User: The target is a DUF4145 domain-containing protein from Streptomyces.

Target sequence: VGYRSVVERIAKEKGAVGNSLYSKITSLGEQGVPGNIVDAFHEARVVGNDSVHDGLAYSREEIADIAELIGEAIFVLYVQPAERARMAAARAARRLAANASS

Starting binder: SEEKKELIEFFRKKRKKFMKPLDEEEEEMERLISEFSELIKQQDDDDDDDDYEDDEEVLKFLKAVKKEIRQRKKAVDKLFKLLENAFMEFEQ

Co-folded model of the target and the binder:
């Protein structure tokens, strides 16, 4: 279980399409997910490749940078939309309250 | 190592930072639903038109938004737990 599984869960919850994680991440970009987030997801996909351990290891800085970018993606994809949803609800409630006072 | 502990604490702080606004948004929706429900009850005696049906649709919308925010809270919490675990597994 690695960064790859985190990205796969996000892709599933966001309705990504495709037969591979690569194509699922690409479909998120087609749905409008920002390009820097798409790039970070592709980096996370690659980091879990065990063949890297034979000759070279990822540095802790590289692993931390990828995790930080995934965290930023969580903010953009989950936290920001909740604020927009609440603001829309508040507008609807205010309109009805204004009508009732007339 | 100390670098590993610092990174884990960094992600735990970030999870708390993201959860706080979601908790606040859910609480605000609870207040809106309560206030709007009371407003509808106070107007029930004098109105006989389509406005009553519109009031119920808005109440349904408010409840749906609260449910969406709750679902997003659960998703964020689980994703951060998975992210922390993925980092810890990599450092083994």
């Amino acid at each position: 279980v690695g960064y790859r599984s985190v990205v796969e869960r996000i892709a599933k919850e966001k309705g990504a399409v495709g037969n591979s994680l690569y194509s699922k991440i690409t479909s998120l970009g087609e749905q409008g997910v920002p390009g820097n987030i798409v790039d970070a997801f592709h980096e996370a996909r690659v980091v879990g490749n065990d063949s890297v351990h034979d000759g070279l290891a990822y540095s802790r800085e590289e692993i931390a940078d990828i995790a930080e970018l995934i965290g930023e993606a969580i903010f953009v994809l989950y936290v920001q939309p909740a604020e927009r949803a609440r603001m829309a609800a508040a507008r609807a409630a205010r309109r009805l309250a204004a009508n009732a006072s007339s | 190592s100390e670098e590993k502990k610092e990174l884990i604490e960094f992600f735990r702080k970030k999870r708390k930072k993201f959860m706080k606004p979601l908790d606040e948004e859910e609480e605000e929706m609870e207040r809106l639903i309560s206030e709007f429900s009371e407003l509808i009850k106070q107007q029930d005696d004098d109105d006989d038109d389509d406005d009553y049906e519109d009031d119920e649709e808005v109440l349904k919308f408010l409840k749906a938004v609260k449910k969406e925010i709750r679902q997003r809270k659960k998703a964020v919490d689980k994703l951060f737990k998975l992210l922390e675990n993925a980092f810890m597994e990599f450092e083994q």

Reply: Every structure and every effect on binding described here is predicted by computation rather than measured.

User: Would A75Q leave the binder binding the target any differently from the starting design?

Reply: Yes, it is predicted to bind more strongly, so this variant becomes the current lead. A75, in the binder's second helix, touches only the target's Y78. Glutamine keeps that contact and also reaches the target's E13, although binder R72 loses its contact with target P81 and its hydrogen bond to the backbone of target L77. A longer polar side chain plausibly suits a spot between an aromatic ring and a charged group.

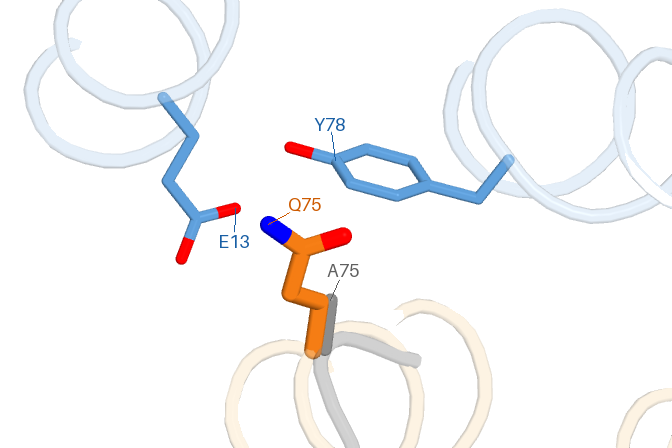
A75Q beside target E13 and Y78, with the old side chain in gray, the new one in orange and the target's residues in blue. Throughout, dashed lines are the polar contacts of just the one model drawn; the text goes by what most predictions agree on, which may be fewer bonds.

User: Is Q75R with V76Y an upgrade?

Reply: No, it is a large predicted downgrade. In the current lead, Q75 meets target E13 and Y78, and V76 rests against target I74 and Y78. The mutant cannot be placed reliably on the target, so its contacts are unknown. Tyrosine may be too bulky for the valine's space, but this round cannot separate the two mutations.

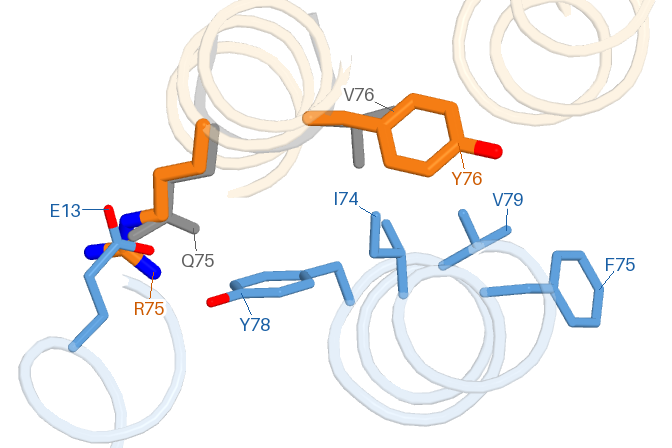
Q75R and V76Y with target E13, I74, F75, Y78 and V79.

User: Are F18L and Q43V together expected to increase the binder's affinity?

Reply: No change is expected, and the current lead stays. In the first helix, F18 covers target G71, F75 and V79, whereas leucine meets I74 and F75, and binder P21 picks up V79. Position 43 touches target A100 either way. The hydrophobic contact seems merely to be redistributed.

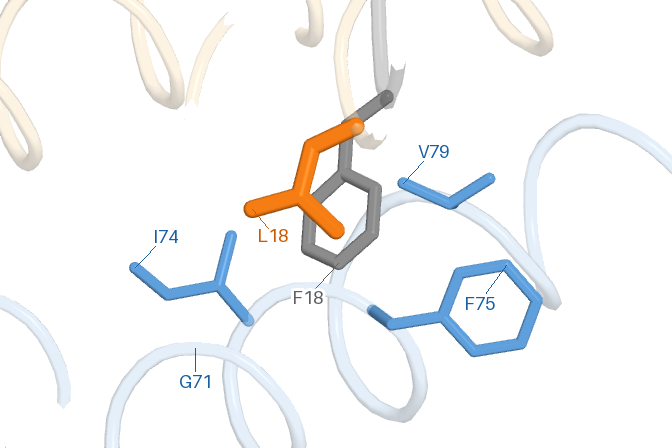
F18L with target G71, I74, F75 and V79.

User: Tell me whether the D46A variant gains or loses affinity.

Reply: Neither; predicted affinity is unchanged, and the mutation is dropped. Position 46 lies in the binder's loop, where neither aspartate nor alanine keeps any lasting contact with the target.

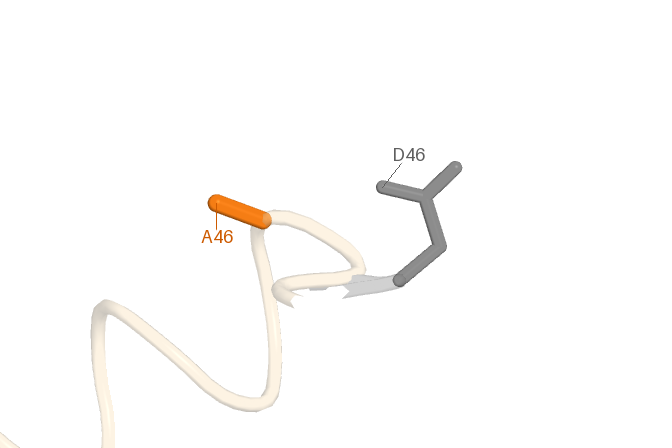
D46A, with the old binder laid onto the new pose and no target residue close enough to draw.

User: Would E25M plus D50K bind any differently from the current lead?

Reply: Yes, binding is predicted to be stronger, and both mutations are carried forward. E25, in the first helix, hydrogen-bonds to the backbone of target E83, but also puts its negative charge near that glutamate's own. Methionine lies against target A82, E83 and R86 with no charge, which probably relieves the repulsion. Elsewhere, binder V58, F80 and F90 gain contacts with target A92, G71 and Y3, respectively. Loop position 50 has no stable target contact before or after, so E25M is the likelier cause, though it is not tested alone.

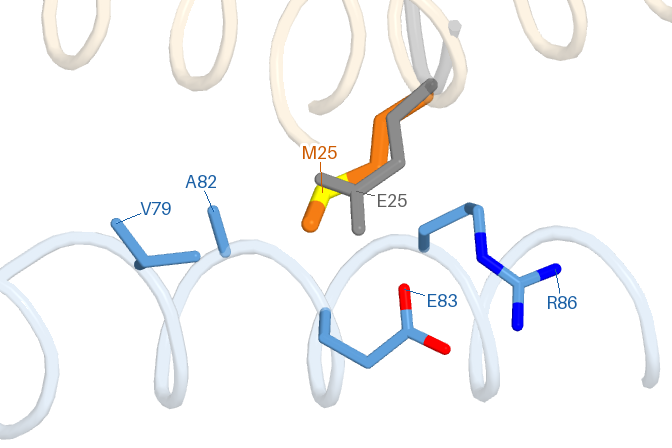
E25M with target V79, A82, E83 and R86.

User: Is L62Y with Q75I an upgrade?

Reply: No, it is modelled as a large downgrade. In the second helix, tyrosine keeps the leucine's contacts with target A89 and A93 and adds a hydrogen bond to the A93 backbone, while isoleucine still meets target E13 and Y78. However, binder L32, V58 and V65 lose their respective contacts with target A90, A92 and A89. The large ring may prop the helices away from this flat, alanine-rich surface, though replacing the polar Q75 could also matter.

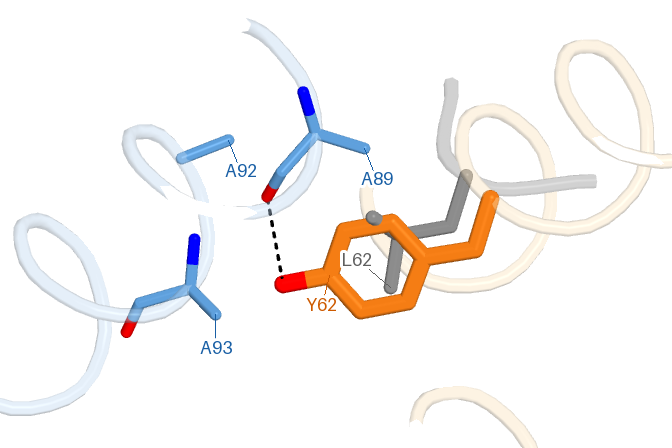
L62Y with target A89, A92 and A93.

User: Should F18G and F36K together be expected to raise affinity?

Reply: No, affinity is expected to hold steady, so neither is kept. Binder F18 lies on target G71 and F75, and binder F36 on target L96. Glycine only grazes target F75 and V79, and lysine only grazes target A93, L96 and A97. The contacts do not explain why giving up both rings costs so little.

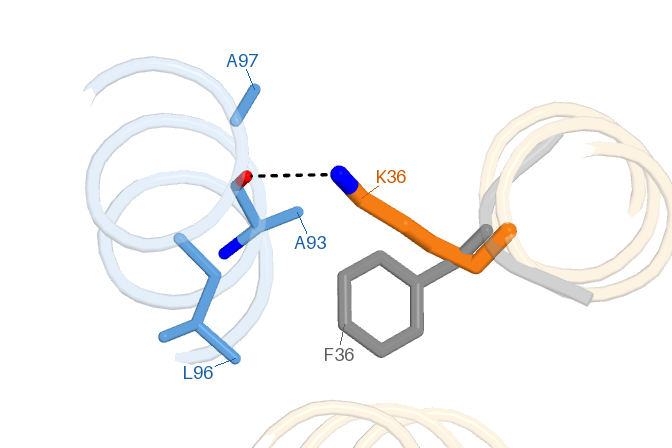
F36K with target A93, L96 and A97.

User: Tell me whether the variant with M25V and D55M gains or loses affinity.

Reply: It loses affinity in the prediction. Valine keeps the methionine's contacts with target E83 and R86 but no longer reaches A82. In the second helix, M55 settles against target L96, which aspartate hardly touched, yet binder F11, F18 and V58 each lose a contact. A short, beta-branched valine may fit this helical position poorly, but either mutation could be responsible.

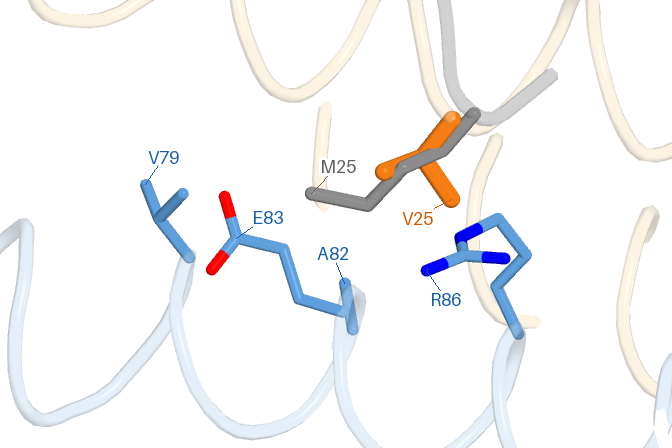
M25V with target V79, A82, E83 and R86.

User: Would M25N with E91Y change how strongly the binder holds the target?

Reply: No, predicted binding is essentially the same, and the current lead stands. Asparagine gives up target A82 but hydrogen-bonds to target E83 and still meets R86. Near the binder's C-terminus, tyrosine stays against target R60 without the glutamate's salt bridge. Unless the two mutations offset each other, this suggests that shedding the negative charge at position 25 matters more than having methionine there.

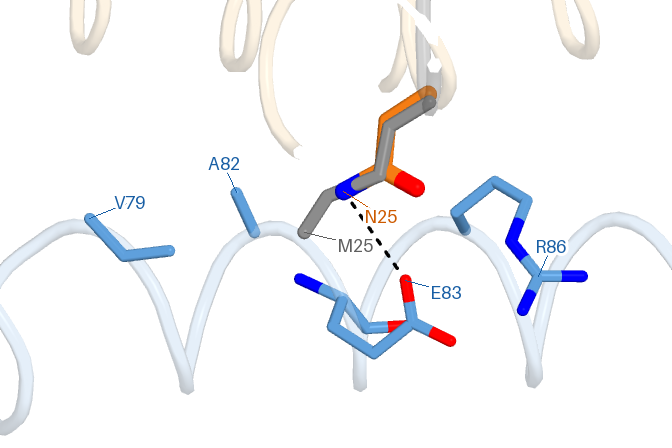
M25N with target V79, A82, E83 and R86.

User: Is K14D with F61I an upgrade?

Reply: No, a downgrade is predicted. The binder's K14, in the first helix, forms a salt bridge with target E68, whereas aspartate finds no lasting partner. F61, in the second helix, spreads across target A88, A89 and A92, whereas isoleucine only brushes A89, and binder M29 also loses hold of that alanine. A broad ring probably covers these small side chains better, although its loss cannot be separated from the charge reversal.

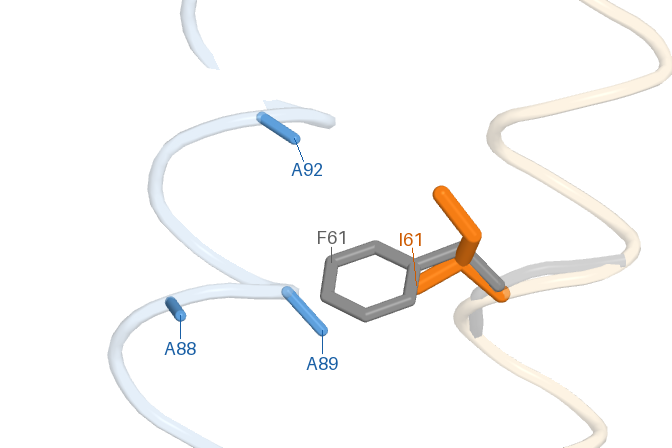
F61I with target A88, A89 and A92.

User: Is D54F expected to increase affinity?

Reply: No change is expected, so it is set aside. Early in the second helix, D54 hardly reaches target L96, while phenylalanine rests against it. An extra hydrophobic contact at this edge of the interface apparently adds little.

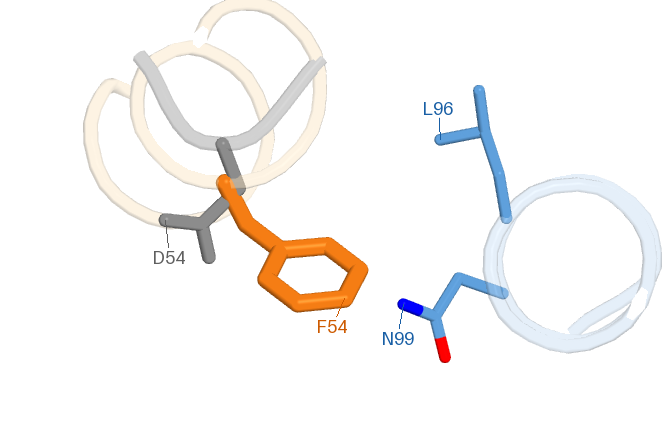
D54F with target L96 and N99.

User: Does the variant with L7E and M29N gain or lose affinity?

Reply: Neither; computed affinity is about the same, and the current lead remains. Both positions are in the first helix. L7 leans on target R60, and glutamate turns that contact into a salt bridge. M29 meets target R86 and A89, while asparagine only skims R86, and binder F61, L62 and V65 each lose a contact with a target alanine. A gain and a loss may cancel, or both may be small.

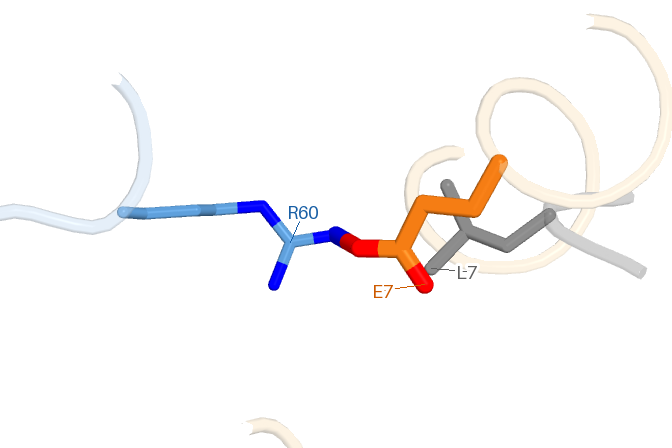
L7E with target R60.

User: Would K14N plus P21R bind any differently from the current lead?

Reply: Yes, stronger binding is predicted, and both join the current lead. Asparagine gives up the salt bridge from binder K14 to target E68. P21 has no steady contact, whereas arginine lies against target F75, and binder F10, F11 and F18 gain contacts with target A67, Y3 and I74, respectively. Some second-helix contacts are lost. Arginine suits an aromatic neighbour, and removing a proline may make the first helix more regular, but neither mutation is tested alone.

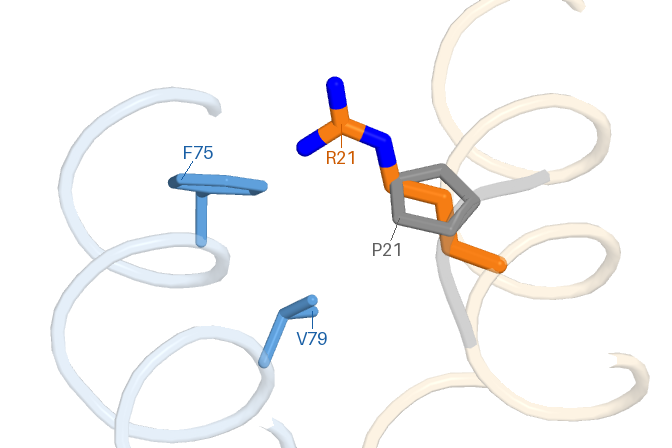
P21R with target F75 and V79.

User: Is F10I with D54F an upgrade?

Reply: No, the prediction is more of a sidegrade, and neither is adopted. F10, in the first helix, sits on target A67 and E68, while isoleucine only grazes E68. Position 54 goes from brushing target L96 to no stable contact, so the phenylalanine's earlier contact there does not recur.

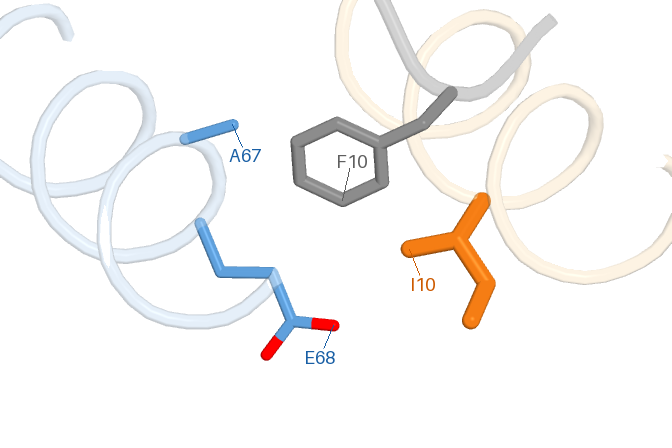
F10I with target A67 and E68.

User: Is D51G expected to increase affinity?

Reply: No, no change is expected, and D51 stays. Neither residue engages the target from this loop position, so removing a charge and adding flexibility seem to matter little.

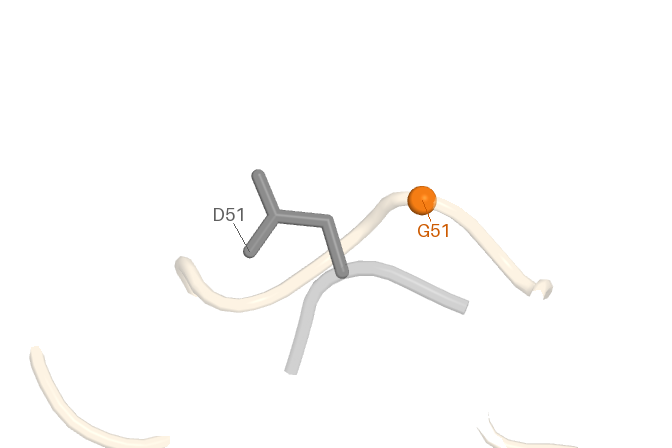
D51G, with no target residue near enough to draw.

User: Tell me whether F10I on its own gains or loses affinity.

Reply: Neither; modelled affinity is unchanged, and F10 is retained. Isoleucine loses the ring's contacts with target A67 and E68. Other contacts shift both ways: binder L7 and L83 pick up target A64 and A67, for example, while binder F11 loses target Y3. The ring at position 10 appears dispensable.

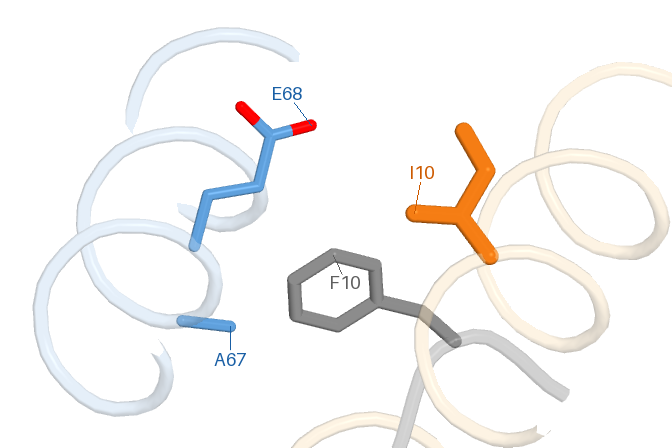
F10I beside target A67 and E68.

User: Would L79D leave the binder binding any differently?

Reply: Yes, it is predicted to bind far more weakly. L79, in the second helix, nestles among target I10, I74, Y78 and R9. With aspartate, no dependable bound arrangement emerges. The likely reason is that a short, charged side chain cannot fill this largely hydrophobic pocket and is costly to bury, even with an arginine nearby.

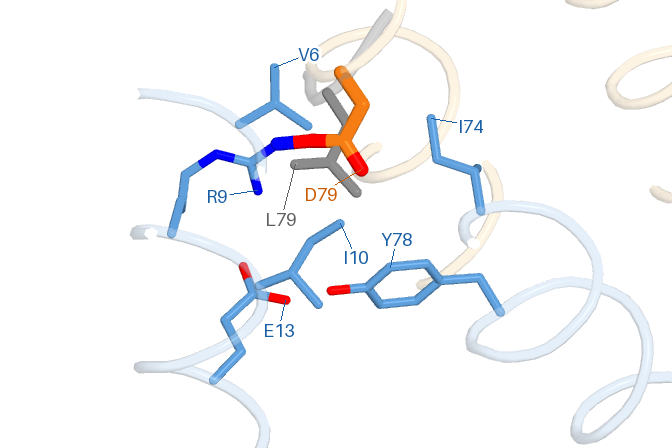
L79D with target V6, R9, I10, E13, I74 and Y78.

User: Is K13R with D55N an upgrade?

Reply: No, it is a predicted sidegrade, and the current lead is unchanged. Binder position 13 makes no lasting target contact with either side chain, and position 55 only brushes target L96 before and after. Both are conservative changes away from the core of the interface.

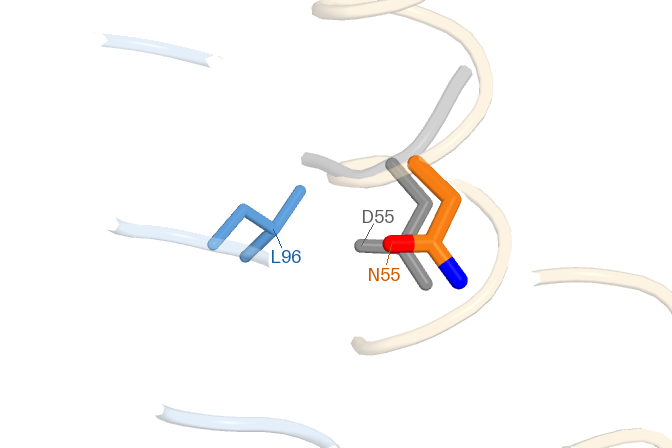
D55N with target L96.

User: Which design comes out best overall?

Reply: It is the one carrying A75Q, E25M, D50K, K14N and P21R, which is predicted to bind far better than the starting design, with a confidently modelled interface.

Final binder: SEEKKELIEFFRKNRKKFMKRLDEMEEEMERLISEFSELIKQQDDDDDDKDYEDDEEVLKFLKAVKKEIRQRKKQVDKLFKLLENAFMEFEQ

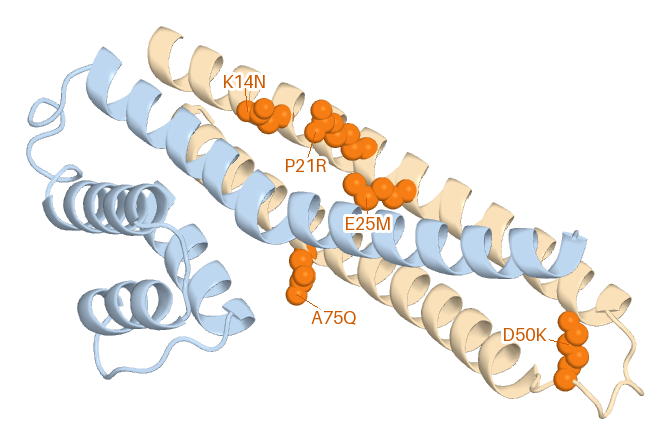
The whole final complex, with the target in pale blue, the binder in pale orange and the side chains that differ from the start as orange spheres.

User: What does this target want from a binder?

Reply: The predictions favor two helices laying a mostly hydrophobic face along the target's helices. The clearest anchor is binder L79, in the pocket formed by target R9, I10, I74 and Y78, with binder V76, F80 and L83 alongside. At binder position 75, glutamine is favored over alanine and reaches both target E13 and Y78. Binder V58, F61, L62 and V65 cover the target's alanines from A85 to A93, where paired mutations suggest keeping a ring at 61 and a moderate aliphatic side chain at 62.

On the first helix, again judging from paired mutations, the predictions favor an uncharged methionine or asparagine at 25, facing target E83, and arginine over proline at 21, facing target F75. The rings at binder positions 10, 18 and 36 appear replaceable, and the changes at 46, 51 and 54 bring no predicted gain.

The clearest thing to avoid is aspartate at binder position 79. The predictions also disfavor the variants with tyrosine at 62 or 76, both of which replace Q75 too, and they hint against glutamate or valine at 25.